The target is a cyclic nucleotide-binding domain-containing protein from Bacteroidota, possibly represented here by a single domain.

Target sequence: MYAEILRTTGSYLDAEVEIFERMITVREVGKNTVLLQKGDIARSIYCLLEGAVRQYDVIPDAGHNVINLHIAGEWFLNYESLIAQRPSTVFIDTFADSRILEITLDAVHYLTGRSLAFLQLNKVLEGALSRMQFFDQSMTPVEKYRSILENRPGLIQAFPLKTISSFLKVTPETLSRVRNAAARGAIS

Starting minibinder sequence: MEKTAREAKRLGKEVIKDPKSTPEELLVGFKAILLADFALRNGDPEVVKEMEKYVKENEKILSR

The predicted pose of the binder on its target:
């Protein structure tokens, strides 16, 4: 039963929930499963029911450049690839064993054609856009870390320090110092 | 009514395929397409009015 997941985007009649539940797919996927390959065109919007997901690129000689991280309860997608139907510039994979709700773009069009209420699904896209802009480049490492603690504390528990530091665009050493200072209540 | 919905859908598609569109502008185009598709399927004058209002409110993006 996924009515609560749908209703995070708005108000729906029970009949609309029934249509939604017929159009979604729920999958259990093992860790390190690639949901979207770089170069492929995204077809789906997802909600992470359990587990951990990352969006990243691989940079020669630099390893993974983490573009986004997702934890349970969050909707996720590759925004530009899905909307513009262009090849993705990143990979999306699972970082842990995960359970994922999937809605294809075709299903979004079908649902919207059946009821105007499904325009509320655009809240998922608005949320994705907001998370793409999560950090202002002017933020200090302390401010970035505090923002995670206040708004998305589950990230700290779902991902190792190195992954979080890539996401925040700070070195692991800097993040380690900031985290240690925060744990002692000291200014870094 | 069908003509205005098809035009709204065309305008949304133009925004989406434009490589200069910002992420915010892509969302505007996507919403226009969804609203136009609903208007084409439904034919309800109120839906068409809602679609036309949306296009006018976003004229700078949709009619560039």

All structures and changes in binding are computational predictions, and none has been measured.

## Variant 1

The starting binder with p.Arg10Lys/p.Asn58Leu is predicted to bind more tightly and becomes the current lead. Neither position, in the first and third helices respectively, holds a lasting contact with the target before or after replacement. Binder Leu34 gains a contact with target Val108, so the benefit may be indirect, but it cannot be assigned to either replacement.

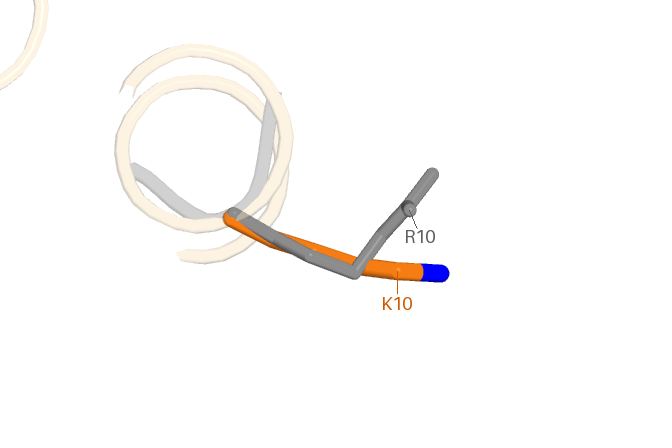
The p.Arg10Lys site, with the old side chain in gray and the new one in orange; target residues, blue in the close-ups, are too distant to appear here. Dashes in these pictures mark polar contacts in a single prediction; a bond that most other predictions lack is treated as absent in the text.

## Variant 2

With p.Leu35Arg/p.Phe38Leu, the binder is predicted to bind much more weakly than the current lead. In the lead's second helix, Leu35 grazes target Leu116 and Leu119, while Phe38 rests against Gly113, Ser115 and Leu116. The variant cannot be placed reliably on the target. A charge beside the target leucines and the loss of a broad aromatic face are both plausible causes.

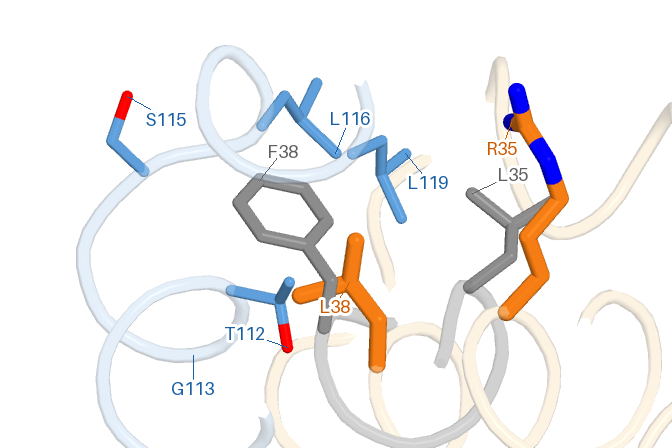
Replacements p.Leu35Arg/p.Phe38Leu with target Thr112, Gly113, Ser115, Leu116 and Leu119.

## Variant 3

The pair p.Glu24Leu/p.Lys31Met is predicted to bind far more weakly. Both positions lie in the second helix, where Glu24 lies against target Leu129 and hydrogen-bonds to Gln133, and Lys31 contacts target Asn122 and forms a salt bridge with Glu126. The variant's binding geometry is uncertain, but neither hydrophobic side chain could reproduce these polar interactions, which may explain the loss.

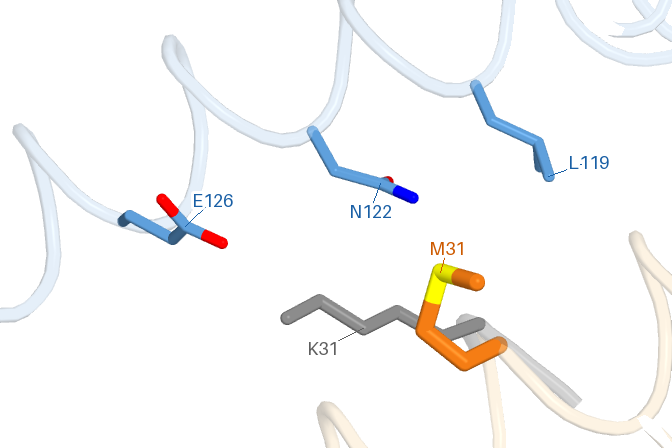
Replacement p.Lys31Met near target Leu119, Asn122 and Glu126, with the variant superimposed on the earlier design's pose.

## Variant 4

Carrying p.Pro23Gly/p.Lys31Met, the binder is predicted to bind much more weakly. Near the start of the second helix, Gly23 keeps the backbone hydrogen bond to target Tyr79 but lacks the proline ring that touches Met132. Met31 contacts target Leu119 and Asn122, without the salt bridge to Glu126.

Elsewhere, binder Ile16 loses its backbone hydrogen bond to Arg86, Glu24 its hydrogen bond to Gln133, and Leu27 its contact with Glu126. These scattered losses suggest a general loosening, perhaps aggravated by glycine's flexibility.

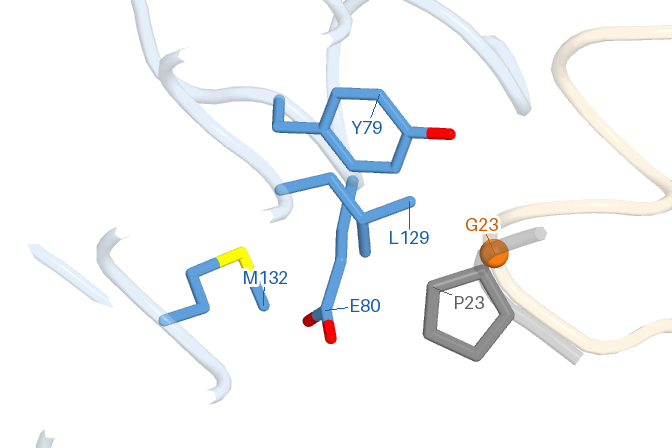
Replacement p.Pro23Gly with target Tyr79, Glu80, Leu129 and Met132.

## Variant 5

The combination p.Lys31Leu/p.Ile33Gly is predicted to bind more weakly than the current lead. Leu31 still meets target Asn122 but cannot pair with Glu126. Gly33 gives up the isoleucine's marginal contact with target His109 and may destabilize the second helix. Binder Ile16 also loses contact with Ile83, Leu27 with Glu126, and Asp37 no longer hydrogen-bonds to His109. The missing salt bridge is a likely contributor, although the glycine confounds the comparison.

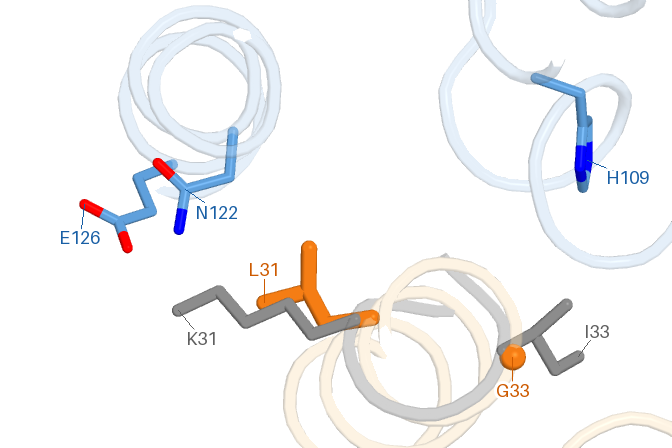
Replacements p.Lys31Leu/p.Ile33Gly with target His109, Asn122 and Glu126.

## Variant 6

After p.Glu24Ile/p.Leu34Tyr, the binder is predicted to bind far more weakly. In the lead, Leu34 sits midway along the second helix among target Val108, His109, Thr112 and Leu119. Tyrosine may be too bulky for this site, and isoleucine at position 24 cannot make the glutamate's hydrogen bond to target Gln133. No dependable model of the complex emerges to test either explanation.

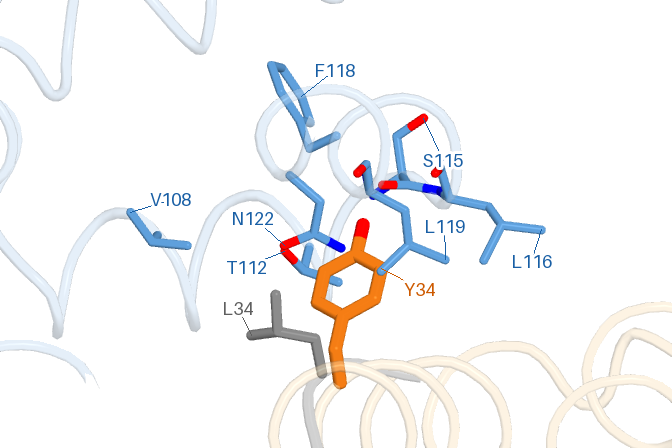
Replacement p.Leu34Tyr, overlaid on the earlier design's pose, with target Val108, Thr112, Ser115, Leu116, Phe118, Leu119 and Asn122.

## Variant 7

The binder bearing p.Pro23Thr/p.Lys31Glu is predicted to bind much more weakly. Its position on the target is unresolved, so the new contacts are unknown. In the lead's arrangement, Glu31 would face target Glu126, exchanging attraction for repulsion. Thr23 also removes the ring that lies against target Met132, and its share of the effect cannot be separated.

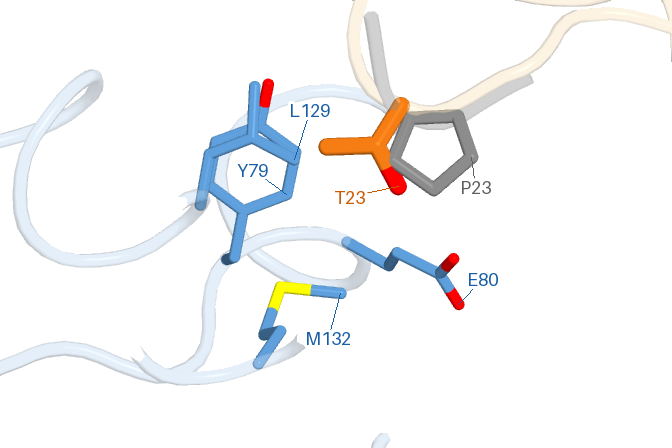
Replacement p.Pro23Thr near target Tyr79, Glu80, Leu129 and Met132, with the variant placed in the earlier design's pose.

## Variant 8

With p.Leu34Ile/p.Arg41Tyr, the design is predicted to bind more weakly. Ile34 retains target His109, Thr112 and Leu119 but no longer reaches Val108. Further along the second helix, Tyr41 does not maintain the arginine's contact with target Gly113. Binder Asp37 loses its hydrogen bond to His109, and Phe38 its contact with Ser115. Isoleucine branches closer to the backbone than leucine and may fit this site less well despite being equal in size.

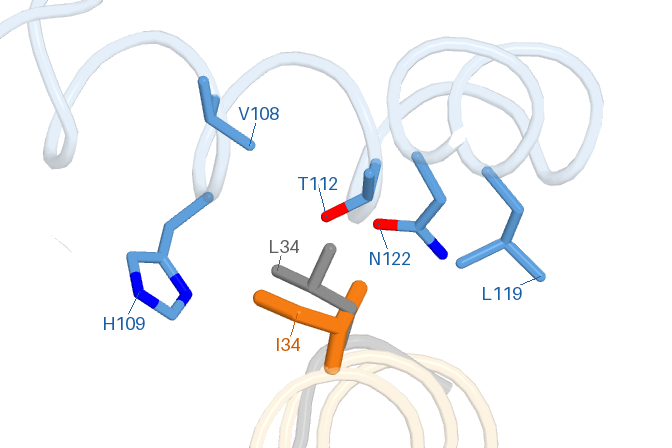
Replacement p.Leu34Ile with target Val108, His109, Thr112, Leu119 and Asn122.

## Variant 9

The pair p.Phe38Tyr/p.Val55Ile is predicted to bind more tightly, and this variant takes over as the current lead, retaining p.Arg10Lys/p.Asn58Leu. Whereas Phe38 contacts target Gly113, Ser115 and Leu116, Tyr38 lies against Thr112 and Leu116. Position 55, in the third helix, has no persistent target contact with either side chain. The aromatic ring may be better seated, or the larger isoleucine may support the binder's fold, and the contacts do not distinguish these possibilities.

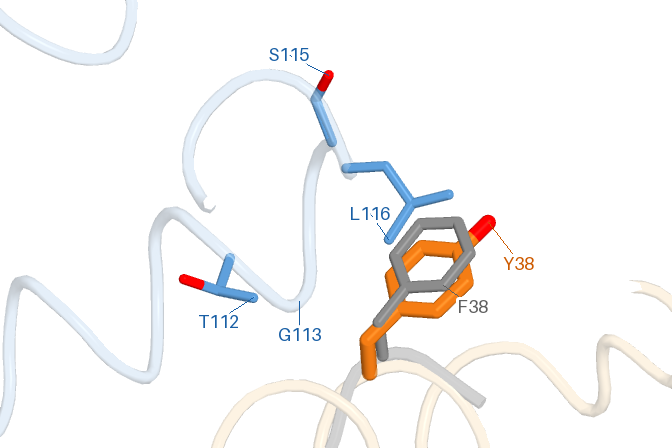
Replacement p.Phe38Tyr with target Thr112, Gly113, Ser115 and Leu116.

## Variant 10

Relative to the new lead, p.Leu27Lys/p.Asn42His is predicted to bind far more weakly. In the second helix, Leu27 contacts target Leu125 and Glu126. Lys27 instead contacts Glu126 and Leu129 and forms a salt bridge with Glu126, while binder Lys31 loses its own. His42 preserves the asparagine's hydrogen bond to the backbone of target Gly113. The salt bridge is therefore only relocated, and the loss of hydrophobic contact with Leu125 is a plausible cost.

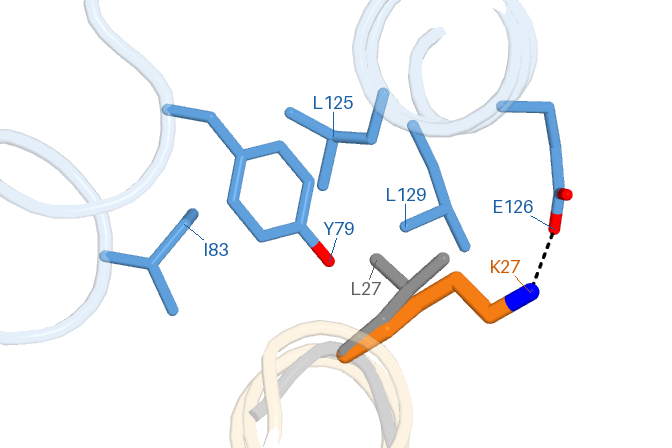
Replacement p.Leu27Lys with target Tyr79, Ile83, Leu125, Glu126 and Leu129.

## Variant 11

The variant p.Asp37Asn/p.Arg41Ile is predicted to bind about as tightly as the current lead, which is retained. In the second helix, Asn37 keeps the aspartate's hydrogen bond to target His109, suggesting that a negative charge is not required. Ile41 exchanges the arginine's hydrogen bond to the His109 backbone for contact with Gly113, and binder Val47 gains contact with target Leu116. These changes may be minor or may offset one another.

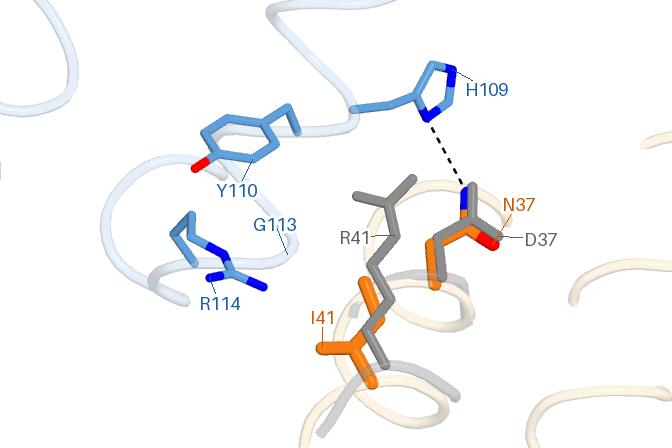
Replacements p.Asp37Asn/p.Arg41Ile with target His109, Tyr110, Gly113 and Arg114.

## Variant 12

With p.Asp18Asn/p.Arg41Gln, predicted binding is essentially unchanged, and neither replacement is carried forward. Asp18, in the loop between the first two helices, hydrogen-bonds through its backbone to target Arg86, whereas Asn18 only brushes that residue. Gln41 lacks the hydrogen bond to the target His109 backbone and makes only light contact with Gly113. Both bonds therefore appear dispensable in this setting.

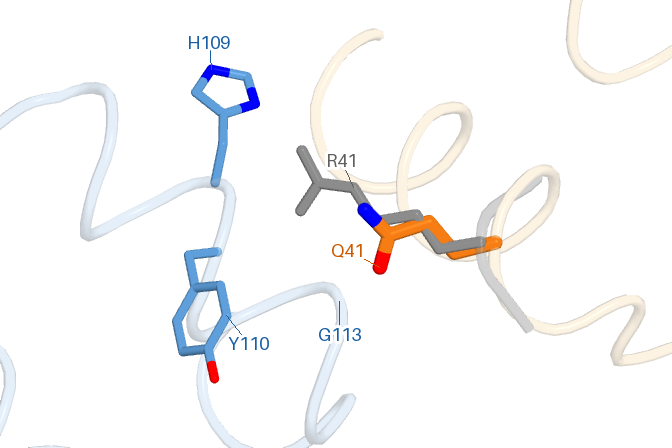
Replacement p.Arg41Gln with target His109, Tyr110 and Gly113.

## Variant 13

The binder with p.Ile16Phe/p.Leu34Thr is predicted to bind more weakly. At the end of the first helix, Phe16 preserves the isoleucine's contacts with target Ile83 and Ala84 and its backbone hydrogen bond to Arg86. Thr34 keeps target Thr112 and Leu119 but loses Val108 and His109. Binder Leu26 gains contact with Ala84, while Asp37 loses its hydrogen bond to His109. The losses cluster around position 34, suggesting that the smaller, more polar threonine fills the site poorly.

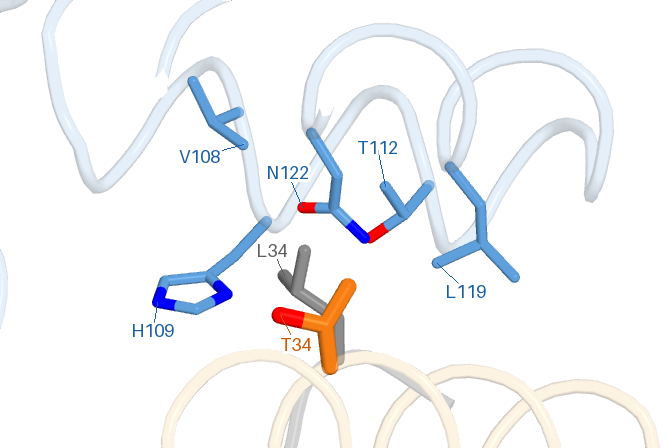
Replacement p.Leu34Thr with target Val108, His109, Thr112, Leu119 and Asn122.

## Variant 14

The combination p.Leu27Ile/p.Asp37Ala is predicted to bind much more weakly. Ile27 keeps target Leu125 and Glu126 and adds Leu129, but Ala37 cannot hydrogen-bond to His109 and falls out of contact. The backbone hydrogen bond to target Arg86 passes from binder Asp18 to Lys17, and Pro23 shifts from Met132 to Leu129. The lost His109 bond and a repositioning caused by isoleucine's shape could each contribute, though the contacts do not readily explain so large a decline.

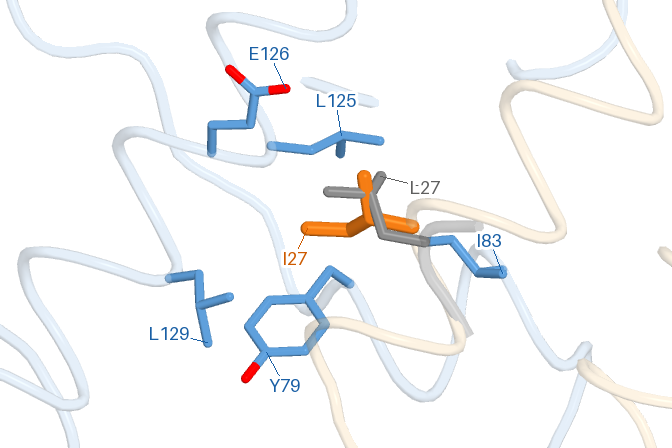
Replacement p.Leu27Ile with target Tyr79, Ile83, Leu125, Glu126 and Leu129.

## Variant 15

Carrying p.Pro19Tyr/p.Lys31Tyr, the design is predicted to bind far more weakly. In the lead, loop residue Pro19 only skims target Arg86, whereas Lys31 lies along Asn122 and Glu126 and pairs with the latter's charge. The variant has no well-defined bound arrangement. Tyrosine cannot supply that salt bridge, and removing the proline may also change the shape of the loop.

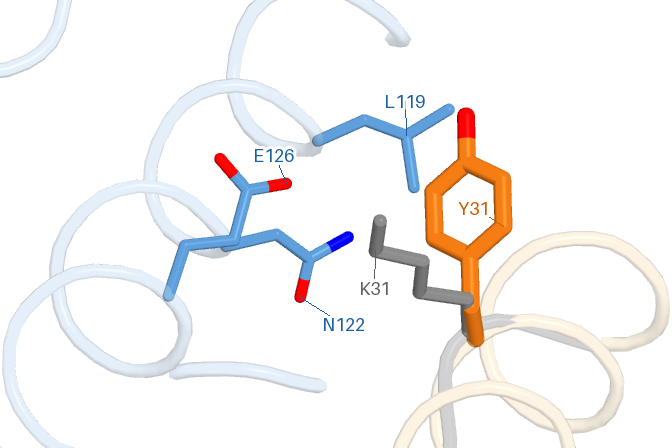
Replacement p.Lys31Tyr near target Leu119, Asn122 and Glu126, with the variant superimposed on the earlier design's pose.

## Variant 16

The pair p.Ile16Val/p.Leu35His is predicted to bind much more weakly, and the current lead stands. The variant's placement is too uncertain to assign contacts. Valine may cover target Ile83 and Ala84 less fully than isoleucine, while histidine brings a polar ring near target Leu116 and Leu119. As with arginine in variant 2, a polar residue at position 35 accompanies a large predicted loss, though in both cases alongside another replacement.

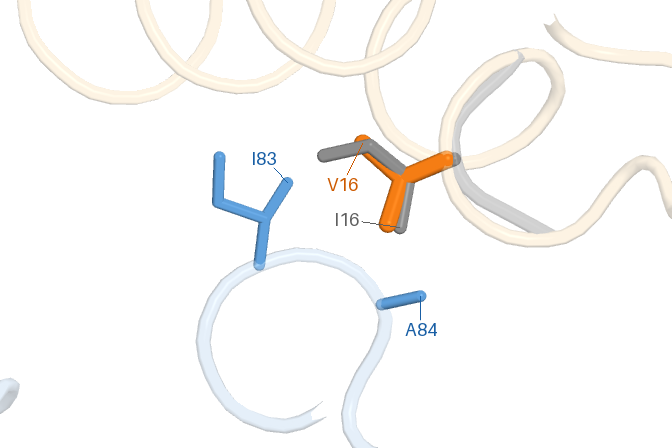
Replacement p.Ile16Val, overlaid on the earlier design's pose, with target Ile83 and Ala84.

## Final design

The best design overall is variant 9, carrying p.Arg10Lys/p.Phe38Tyr/p.Val55Ile/p.Asn58Leu. It is predicted to bind much more tightly than the starting binder, and its interface is modelled with confidence.

Final sequence: MEKTAREAKKLGKEVIKDPKSTPEELLVGFKAILLADYALRNGDPEVVKEMEKYIKELEKILSR

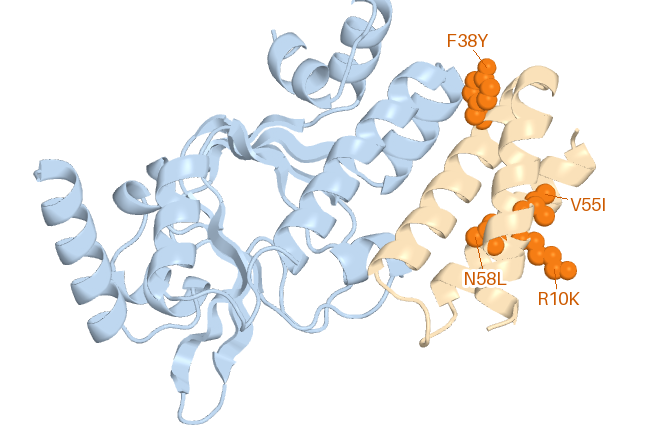
The final complex, with the target in pale blue, the binder in pale orange and side chains that differ from the start as orange spheres.

## What the predictions favor

The predictions favor a binder whose second helix presents hydrophobic side chains to a largely helical target surface. Leu27 and Phe30 meet target Leu125, with Phe30, which is never varied, also reaching Ile83 and Leu105. Leucine appears to suit position 34, against target Val108, His109, Thr112 and Leu119, and an aromatic ring, here tyrosine, suits position 38, against Thr112 and Leu116. Ile16 covers target Ile83 and Ala84, Pro23 meets Met132, and Leu35 keeps a nonpolar surface near Leu116 and Leu119.

The favored polar residues are a positively charged Lys31 opposite target Glu126, Glu24 opposite Gln133, and a hydrogen-bonding aspartate or asparagine at position 37 opposite His109. Position 41 appears more permissive, accepting isoleucine or glutamine without predicted gain.

The predictions argue against neutralizing or reversing the charge at position 31, making position 24 hydrophobic, altering the leucine shape at 27 or 34, placing polar residues at 35, removing Pro23, or stripping position 37 of its hydrogen bond. Because every variant combines replacements, these preferences remain inferences, best supported where different replacements at a position give the same trend, as at 31 and 34.